Researcher: The target is a DUF3574 domain-containing protein from Acidobacteriota, possibly just one domain of it: MTSSITIELLVPLCDNEGTPFPDSAFASFEDLLVDLAGGFTRRGVVDGAWKAPDGAVYRDRSRLYAVQVPEPDASTVAATIDGEIRGRFRQLAAYLSLSRTLALAS

The starting design is a nanobody: QVQLVESGGGLVQPGGSLRLSCAASRSLSNIVYMGWYRQAPGKERESVASHSVYGTPIYADSVKGRFTISRDNAKNTVYLQMNSLKPEDTAVYYCTTYDRFSREESWGQGTQVTVSS

Folding the sequences together gives this model.
Amino acid sequence: MTSSITIELLVPLCDNEGTPFPDSAFASFEDLLVDLAGGFTRRGVVDGAWKAPDGAVYRDRSRLYAVQVPEPDASTVAATIDGEIRGRFRQLAAYLSLSRTLALAS
Amino acid sequence: QVQLVESGGGLVQPGGSLRLSCAASRSLSNIVYMGWYRQAPGKERESVASHSVYGTPIYADSVKGRFTISRDNAKNTVYLQMNSLKPEDTAVYYCTTYDRFSREESWGQGTQVTVSS
């Protein structure tokens, strides 16, 4: 059976000073996703929430992307995307979620 | 991993002021959350002030109106301005960071603040 990995990832809309990243930053990152994974799906802007250690709850907004890659490539592609998000969008860490997709072949 | 170094603590009389500083080993522009905690002898550590780019500063009720958290990204430093100090504010003060994705906390070694006549 054929299997692939879907990598979902979040890119913040704004830097950590609240300034929106320019459209060219997202366009450049999207070009990278095409080069690395052969394409992407932009699933839209999503809202999130997280609790800080003091109990405060914060809300943020991110662009959600998905790419699909063959399972043997997934670790390397995910590591590259992680580094690129952290560098391009000035994050100490990035959110990535990897899920196996099983083929529905007969 | 973020390394944090606090400074600016000391002995001050009631009603006085101090400004604590916290230098970070990573650019503050990459840090989404900074906090100040304190621990008095024999007591549990408590949150004093915090700030995230995703919200306004938050303060413990006991310090509202007297303490102000701020950051200066150019100097890579977070501050805690403490005014109208009371003996109850005597504690070791710690600077902290937190990242929402890694769930990693970082803490400084602390700086002693003593409010006494």
């Amino acid at each position: 059976m054929t299997s692939s990995i879907t990598i979902e990832l979040l890119v913040p809309l704004c830097d950590n000073e609240g300034t929106p990243f320019p459209d060219s930053a997202f366009a450049s990152f999207e070009d990278l996703l095409v080069d690395l994974a052969g394409g992407f799906t932009r699933r839209g802007v999503v809202d999130g929430a997280w609790k800080a250690p003091d109990g405060a709850v914060y809300r943020d907004r991110s662009r959600l992307y998905a790419v699909q890659v063959p399972e043997p490539d997934a670790s390397t592609v995910a590591a590259t995307i992680d580094g690129e998000i952290r560098g391009r969008f000035r994050q100490l860490a990035a959110y990535l979620s990897l899920s196996r997709t099983l083929a529905l072949a007969s | 991993q973020v390394q944090l170094v606090e400074s600016g603590g000391g002995l001050v009389q009631p009603g006085g002021s101090l400004r604590l500083s916290c230098a970070a080993s990573r650019s503050l522009s990459n840090i989404v959350y900074m906090g100040w905690y304190r621990q008095a002898p024999g007591k549990e550590r408590e949150s004093v002030a915090s700030h995230s780019v995703y919200g306004t500063p938050i303060y413990a009720d006991s310090v509202k109106g007297r303490f102000t958290i701020s950051r200066d990204n150019a100097k890579n430093t977070v501050y805690l301005q403490m005014n109208s100090l009371k003996p109850e504010d005597t504690a070791v003060y710690y600077c902290t960071t937190y990242d929402r994705f890694s769930r990693e906390e970082s803490w400084g070694q602390g700086t002693q603040v003593t409010v006494s006549s």

How does it sit?

Modeller: All three CDRs touch the target. Numbering each chain sequentially, the binder's Val32, Tyr33, Ser52, Tyr54, Tyr98 and Arg100 gather around the target's Trp50, on a strand. Binder Tyr33 and Ser50 hydrogen-bond to target Asp54, and binder Arg100 forms a salt bridge with target Asp60. CDR1 also meets the target loops carrying Asn16 and Leu92. The structures are computed, and every effect on binding comes from a calculated interface score rather than an experiment.

Researcher: What does the binder mutation Y33K do?

Modeller: It scores far below the starting design. Tyr33, in CDR1, lies against the target's Trp50, Ala52, Pro53, Asp54 and Tyr58 and hydrogen-bonds to Asp54. The lysine variant has no reliable pose. Lysine could pair with aspartate, but probably cannot replace the ring's broad surface.

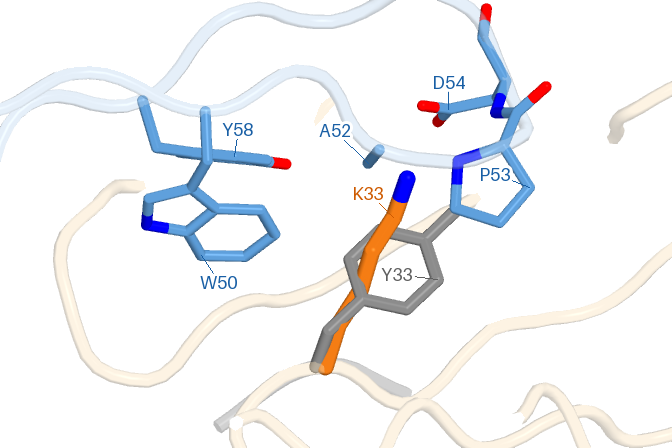
Y33K overlaid on the starting pose near target Trp50, Asp54 and Tyr58, with the old side chain gray, the new one orange and target residues blue. In every panel, a dashed line is a polar contact in that particular model; some don't hold up in repeat predictions, and the text doesn't count them.

Researcher: And Y98E, in CDR3?

Modeller: By the score, it is far inferior to the start. Tyr98 rests on the target's Trp50 and Pro53, and with glutamate the complex cannot be placed confidently. A charge is probably costly against these nonpolar rings.

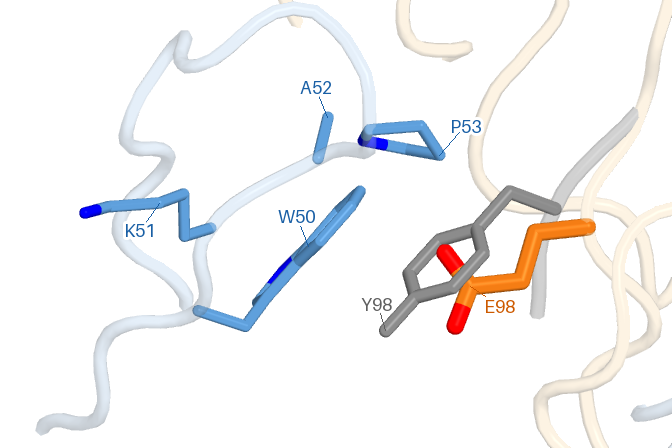
Y98E overlaid on the starting pose near target Trp50 and Pro53.

Researcher: What about S52P, in CDR2?

Modeller: That variant scores far below the start. Ser52 tucks against the target's Trp50 and Tyr58, while proline leaves the pose uncertain. Its rigid ring and missing backbone NH may distort CDR2.

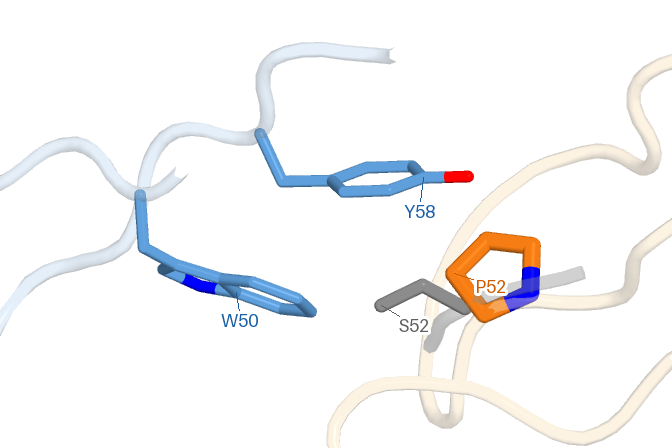
S52P overlaid on the starting pose near target Trp50 and Tyr58.

Researcher: How does V53T fare?

Modeller: It scores about level with the start, so it is not kept. Val53, in CDR2, touches the target's Asn16. The similarly shaped threonine keeps that contact and hydrogen-bonds to the Asn16 backbone, perhaps only repaying the water its hydroxyl gives up.

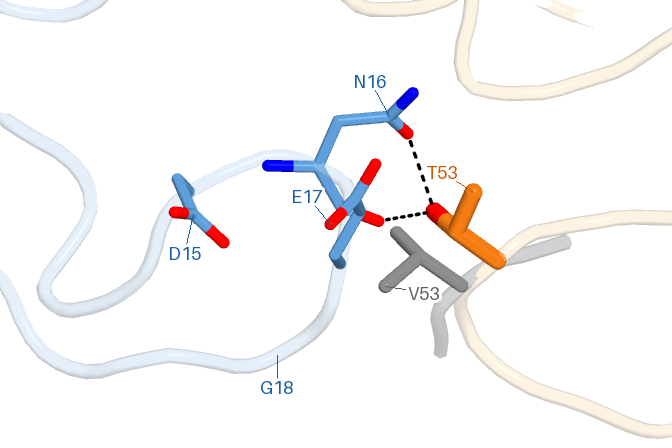
V53T beside target Asn16 and Glu17.

Researcher: What happens with N30R?

Modeller: The score puts it far below the start. Asn30, in CDR1, makes a backbone hydrogen bond to the target's Asn16 and lies against Arg90 and Leu92. No dependable pose emerges with arginine, whose charge may be repelled by the target's Arg90.

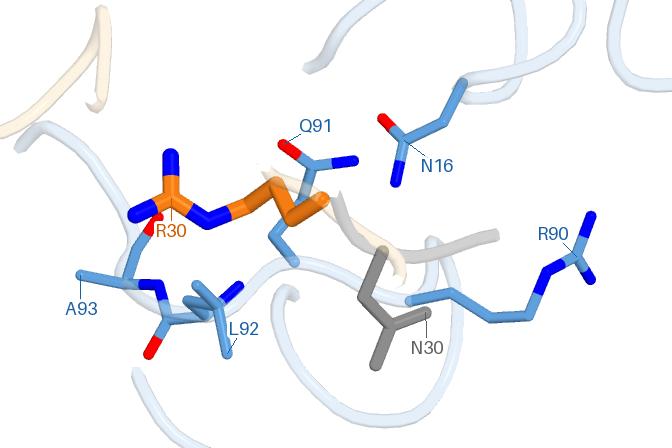
N30R near target Asn16, Arg90 and Leu92.

Researcher: And Y98P?

Modeller: It is far inferior to the start by the score. The binding arrangement becomes uncertain without Tyr98 against the target's Trp50 and Pro53. Proline may bend CDR3, but like glutamate it removes the aromatic ring, which suggests that the ring matters.

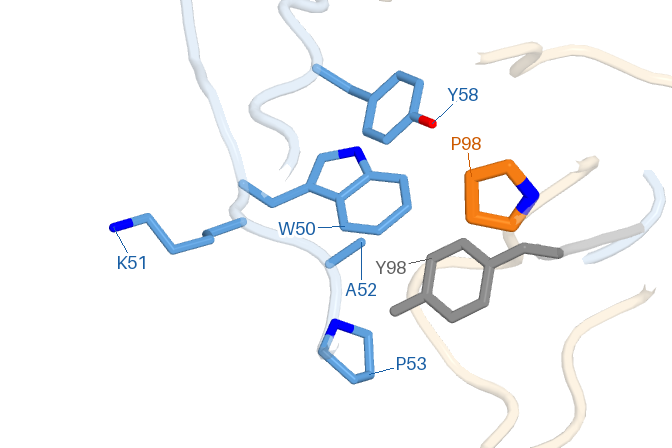
Y98P near target Trp50 and Pro53.

Researcher: What does N30Y do?

Modeller: It scores above the start and becomes the current lead. Tyr30 keeps the backbone hydrogen bond to the target's Asn16 and the contacts with Arg90 and Leu92, and also reaches Gln91. A neutral ring plausibly covers more of this loop without bringing arginine's charge.

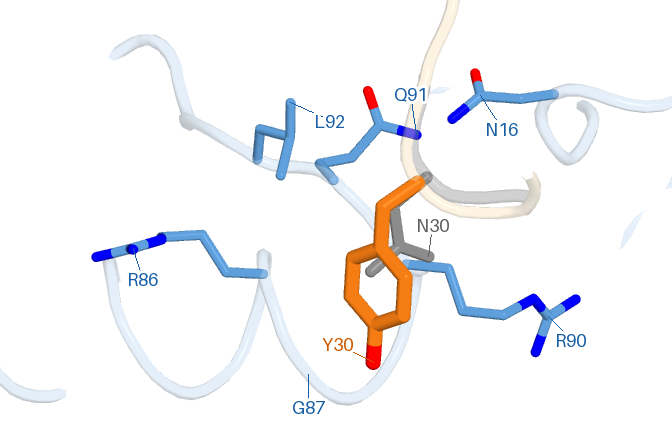
N30Y with target Asn16, Arg90, Gln91 and Leu92.

Researcher: With Tyr30 in place, what about F101M?

Modeller: This variant falls far below the current lead on the score. Phe101, in CDR3, covers the target's Ala93, Ala94 and Tyr95, whereas methionine yields no trustworthy pose. It is hydrophobic too, but may be too flexible to stand in for a flat ring.

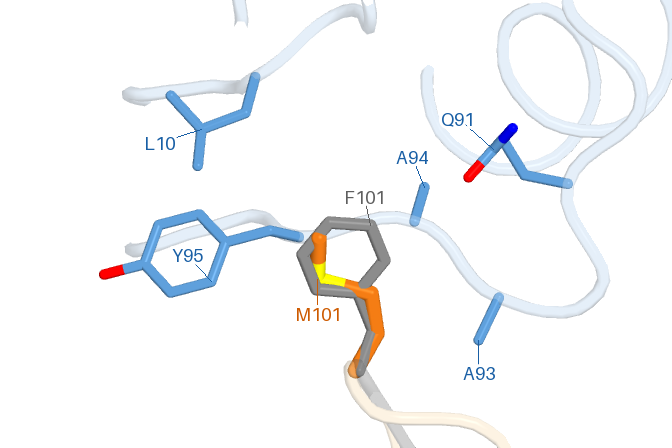
F101M near target Ala93, Ala94 and Tyr95.

Researcher: And F101E?

Modeller: It scores below the current lead. Glutamate retains only the target's Ala93, losing Ala94 and Tyr95, which probably outweighs new contacts of binder Val32 with target Asn16 and binder Asp99 with target Leu92. The contacts do not explain why it costs less than methionine.

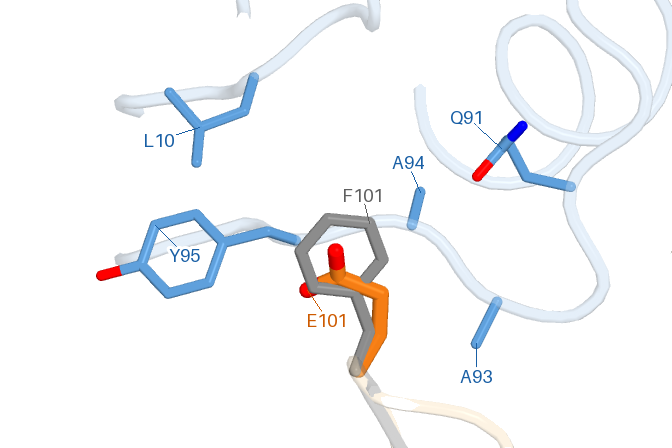
F101E near target Ala93, Ala94 and Tyr95.

Researcher: How does S50H compare?

Modeller: By the score, it is inferior to the current lead. Ser50, in CDR2, hydrogen-bonds to the target's Asp54. Histidine keeps that bond, presses against Asp54 and adds a bond to target Tyr58, while binder Val32 gains target Asn16. However, binder Tyr33 loses its packing against Asp54, and binder Tyr98 loses target Ala52. The larger side chain seems to displace useful neighbours.

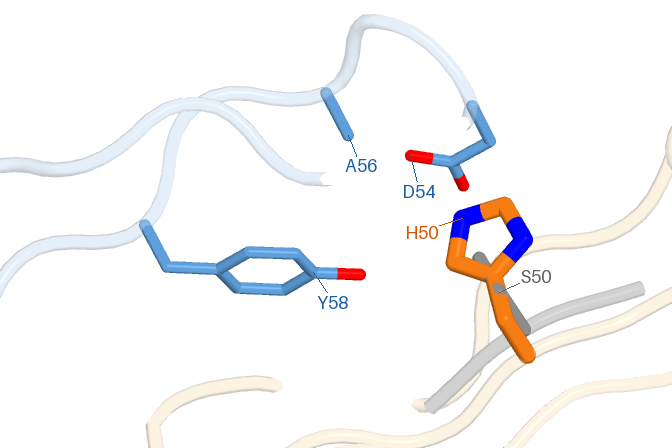
S50H with target Asp54 and Tyr58.

Researcher: What about Y54N?

Modeller: It scores about the same as the current lead and is not carried forward. Tyr54, in CDR2, lies against the target's Trp50, Tyr58 and Asp60, while asparagine only grazes Arg59 and Asp60. This ring appears dispensable, though its contacts do not show why.

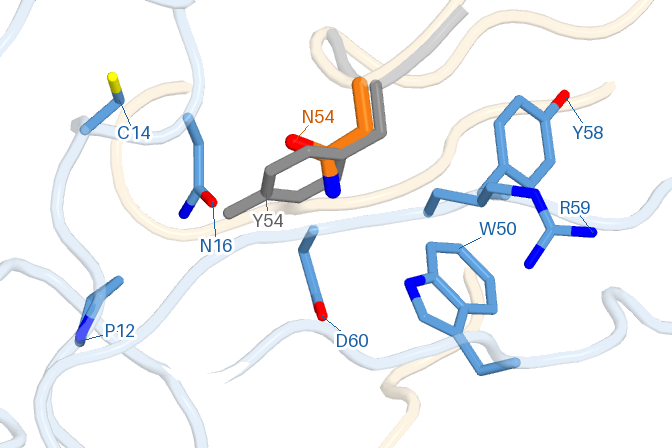
Y54N near target Trp50, Tyr58, Arg59 and Asp60.

Researcher: What does F101Y do?

Modeller: It is superior by the score and becomes the current lead, retaining Tyr30. Tyrosine covers the target's Ala93, Ala94 and Tyr95 just as phenylalanine does. The ring is preserved, but no new contact accounts for the benefit of the hydroxyl.

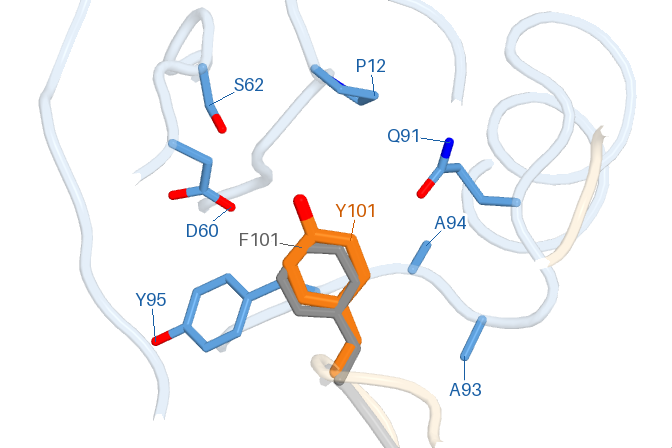
F101Y with target Ala93, Ala94 and Tyr95.

Researcher: And Y101V?

Modeller: That scores far below the current lead. Valine still touches the target's Ala93, Ala94 and Tyr95, although binder Tyr98 loses target Ala52. A short, branched side chain probably covers the patch less fully. Taken with methionine and glutamate, this suggests a preference for an aromatic ring.

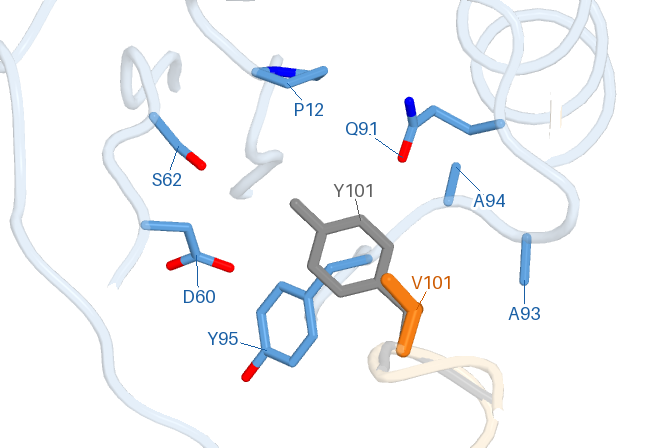
Y101V with target Ala93, Ala94 and Tyr95.

Researcher: How does G55R fare?

Modeller: The score is essentially unchanged, so the current lead stays. Gly55, in CDR2, only brushes the target's Tyr58. Arginine lies against it and hydrogen-bonds to the backbone of target Val57. Binder Tyr37 gains a hydrogen bond to the target's Pro53 backbone, and binder Ser50 one to Tyr58, but binder Ser52 loses target Trp50. These changes may offset each other.

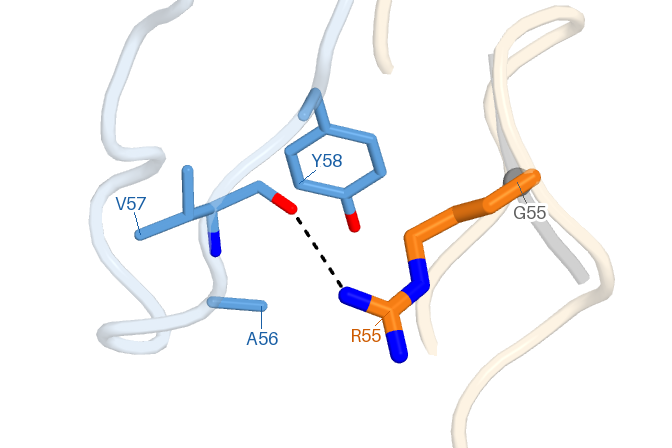
G55R with target Val57 and Tyr58.

Researcher: What about S29N?

Modeller: It scores on a par with the current lead and is not adopted. Both residues at this CDR1 position make a backbone hydrogen bond to the target's Asn16. Asparagine also touches target Glu17, apparently to little effect.

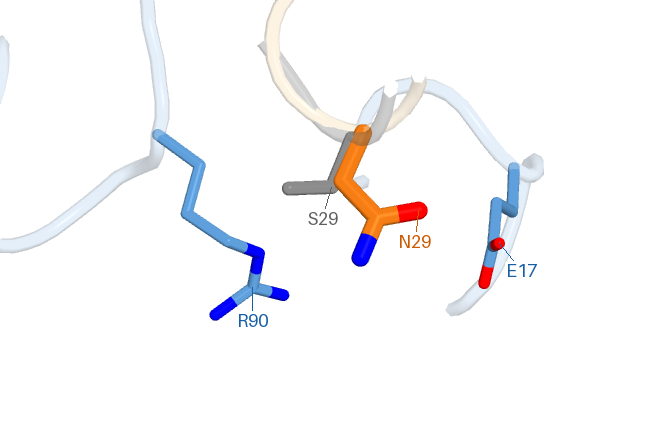
S29N near target Glu17 and Arg90.

Researcher: And S50Y?

Modeller: The variant is far inferior to the current lead by the score. Tyrosine replaces the small serine bonded to the target's Asp54, and no convincing pose results. As with histidine, crowding is a likely cause.

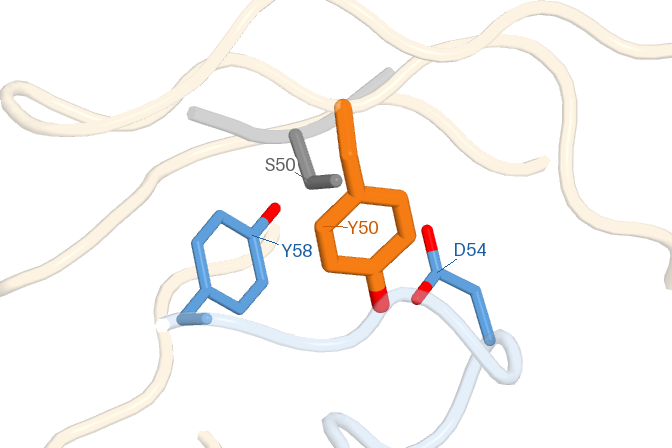
S50Y near target Asp54 and Tyr58.

Researcher: What happens with V53D?

Modeller: It scores below the current lead. Val53 here touches the target's Asn16 and Glu17. Aspartate keeps both contacts and hydrogen-bonds to the Glu17 backbone, but brings a negative charge beside an acidic residue. Repulsion would fit the tolerance of neutral threonine.

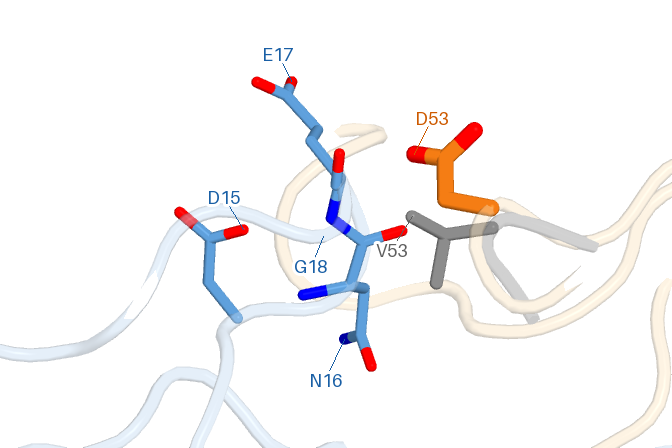
V53D with target Asn16 and Glu17.

Researcher: Which design is best overall?

Modeller: The one carrying N30Y/F101Y, which scores far above the start, with moderate confidence in its predicted interface. Its sequence is: QVQLVESGGGLVQPGGSLRLSCAASRSLSYIVYMGWYRQAPGKERESVASHSVYGTPIYADSVKGRFTISRDNAKNTVYLQMNSLKPEDTAVYYCTTYDRYSREESWGQGTQVTVSS

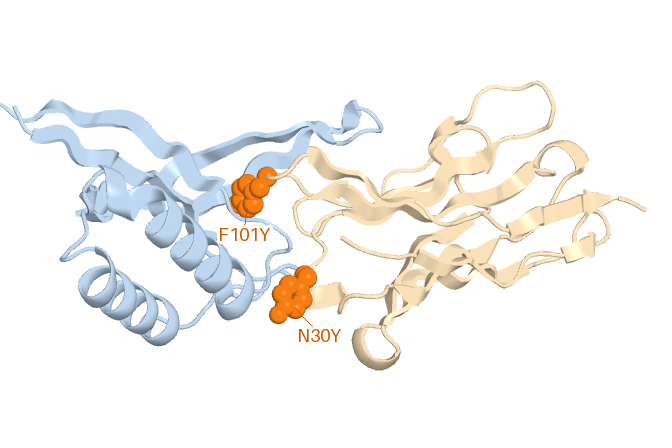
The final complex, with the target pale blue, the binder pale orange and the Tyr30 and Tyr101 side chains as orange spheres.

Researcher: So what does this target want from a binder?

Modeller: The predictions favor aromatic rings on three patches. Binder Tyr33 and Tyr98 cover the target's Trp50 and Pro53, Tyr30 lies along the target's Arg90 to Leu92, and Tyr101 covers the target's Ala93 to Tyr95. They also favor small serines at binder positions 50 and 52, near target Asp54 and Trp50 respectively, and a neutral valine or threonine at 53. Binder positions 29, 54 and 55 tolerate the replacements tried. The salt bridge from binder Arg100 to target Asp60 persists, but its value is untested.

The predictions argue against charges at binder positions 30, 33 and 98, proline at 52 or 98, bulk at 50, aspartate at 53 and non-aromatic side chains at 101. Here, preserving close aromatic packing appears to matter more than adding hydrogen bonds.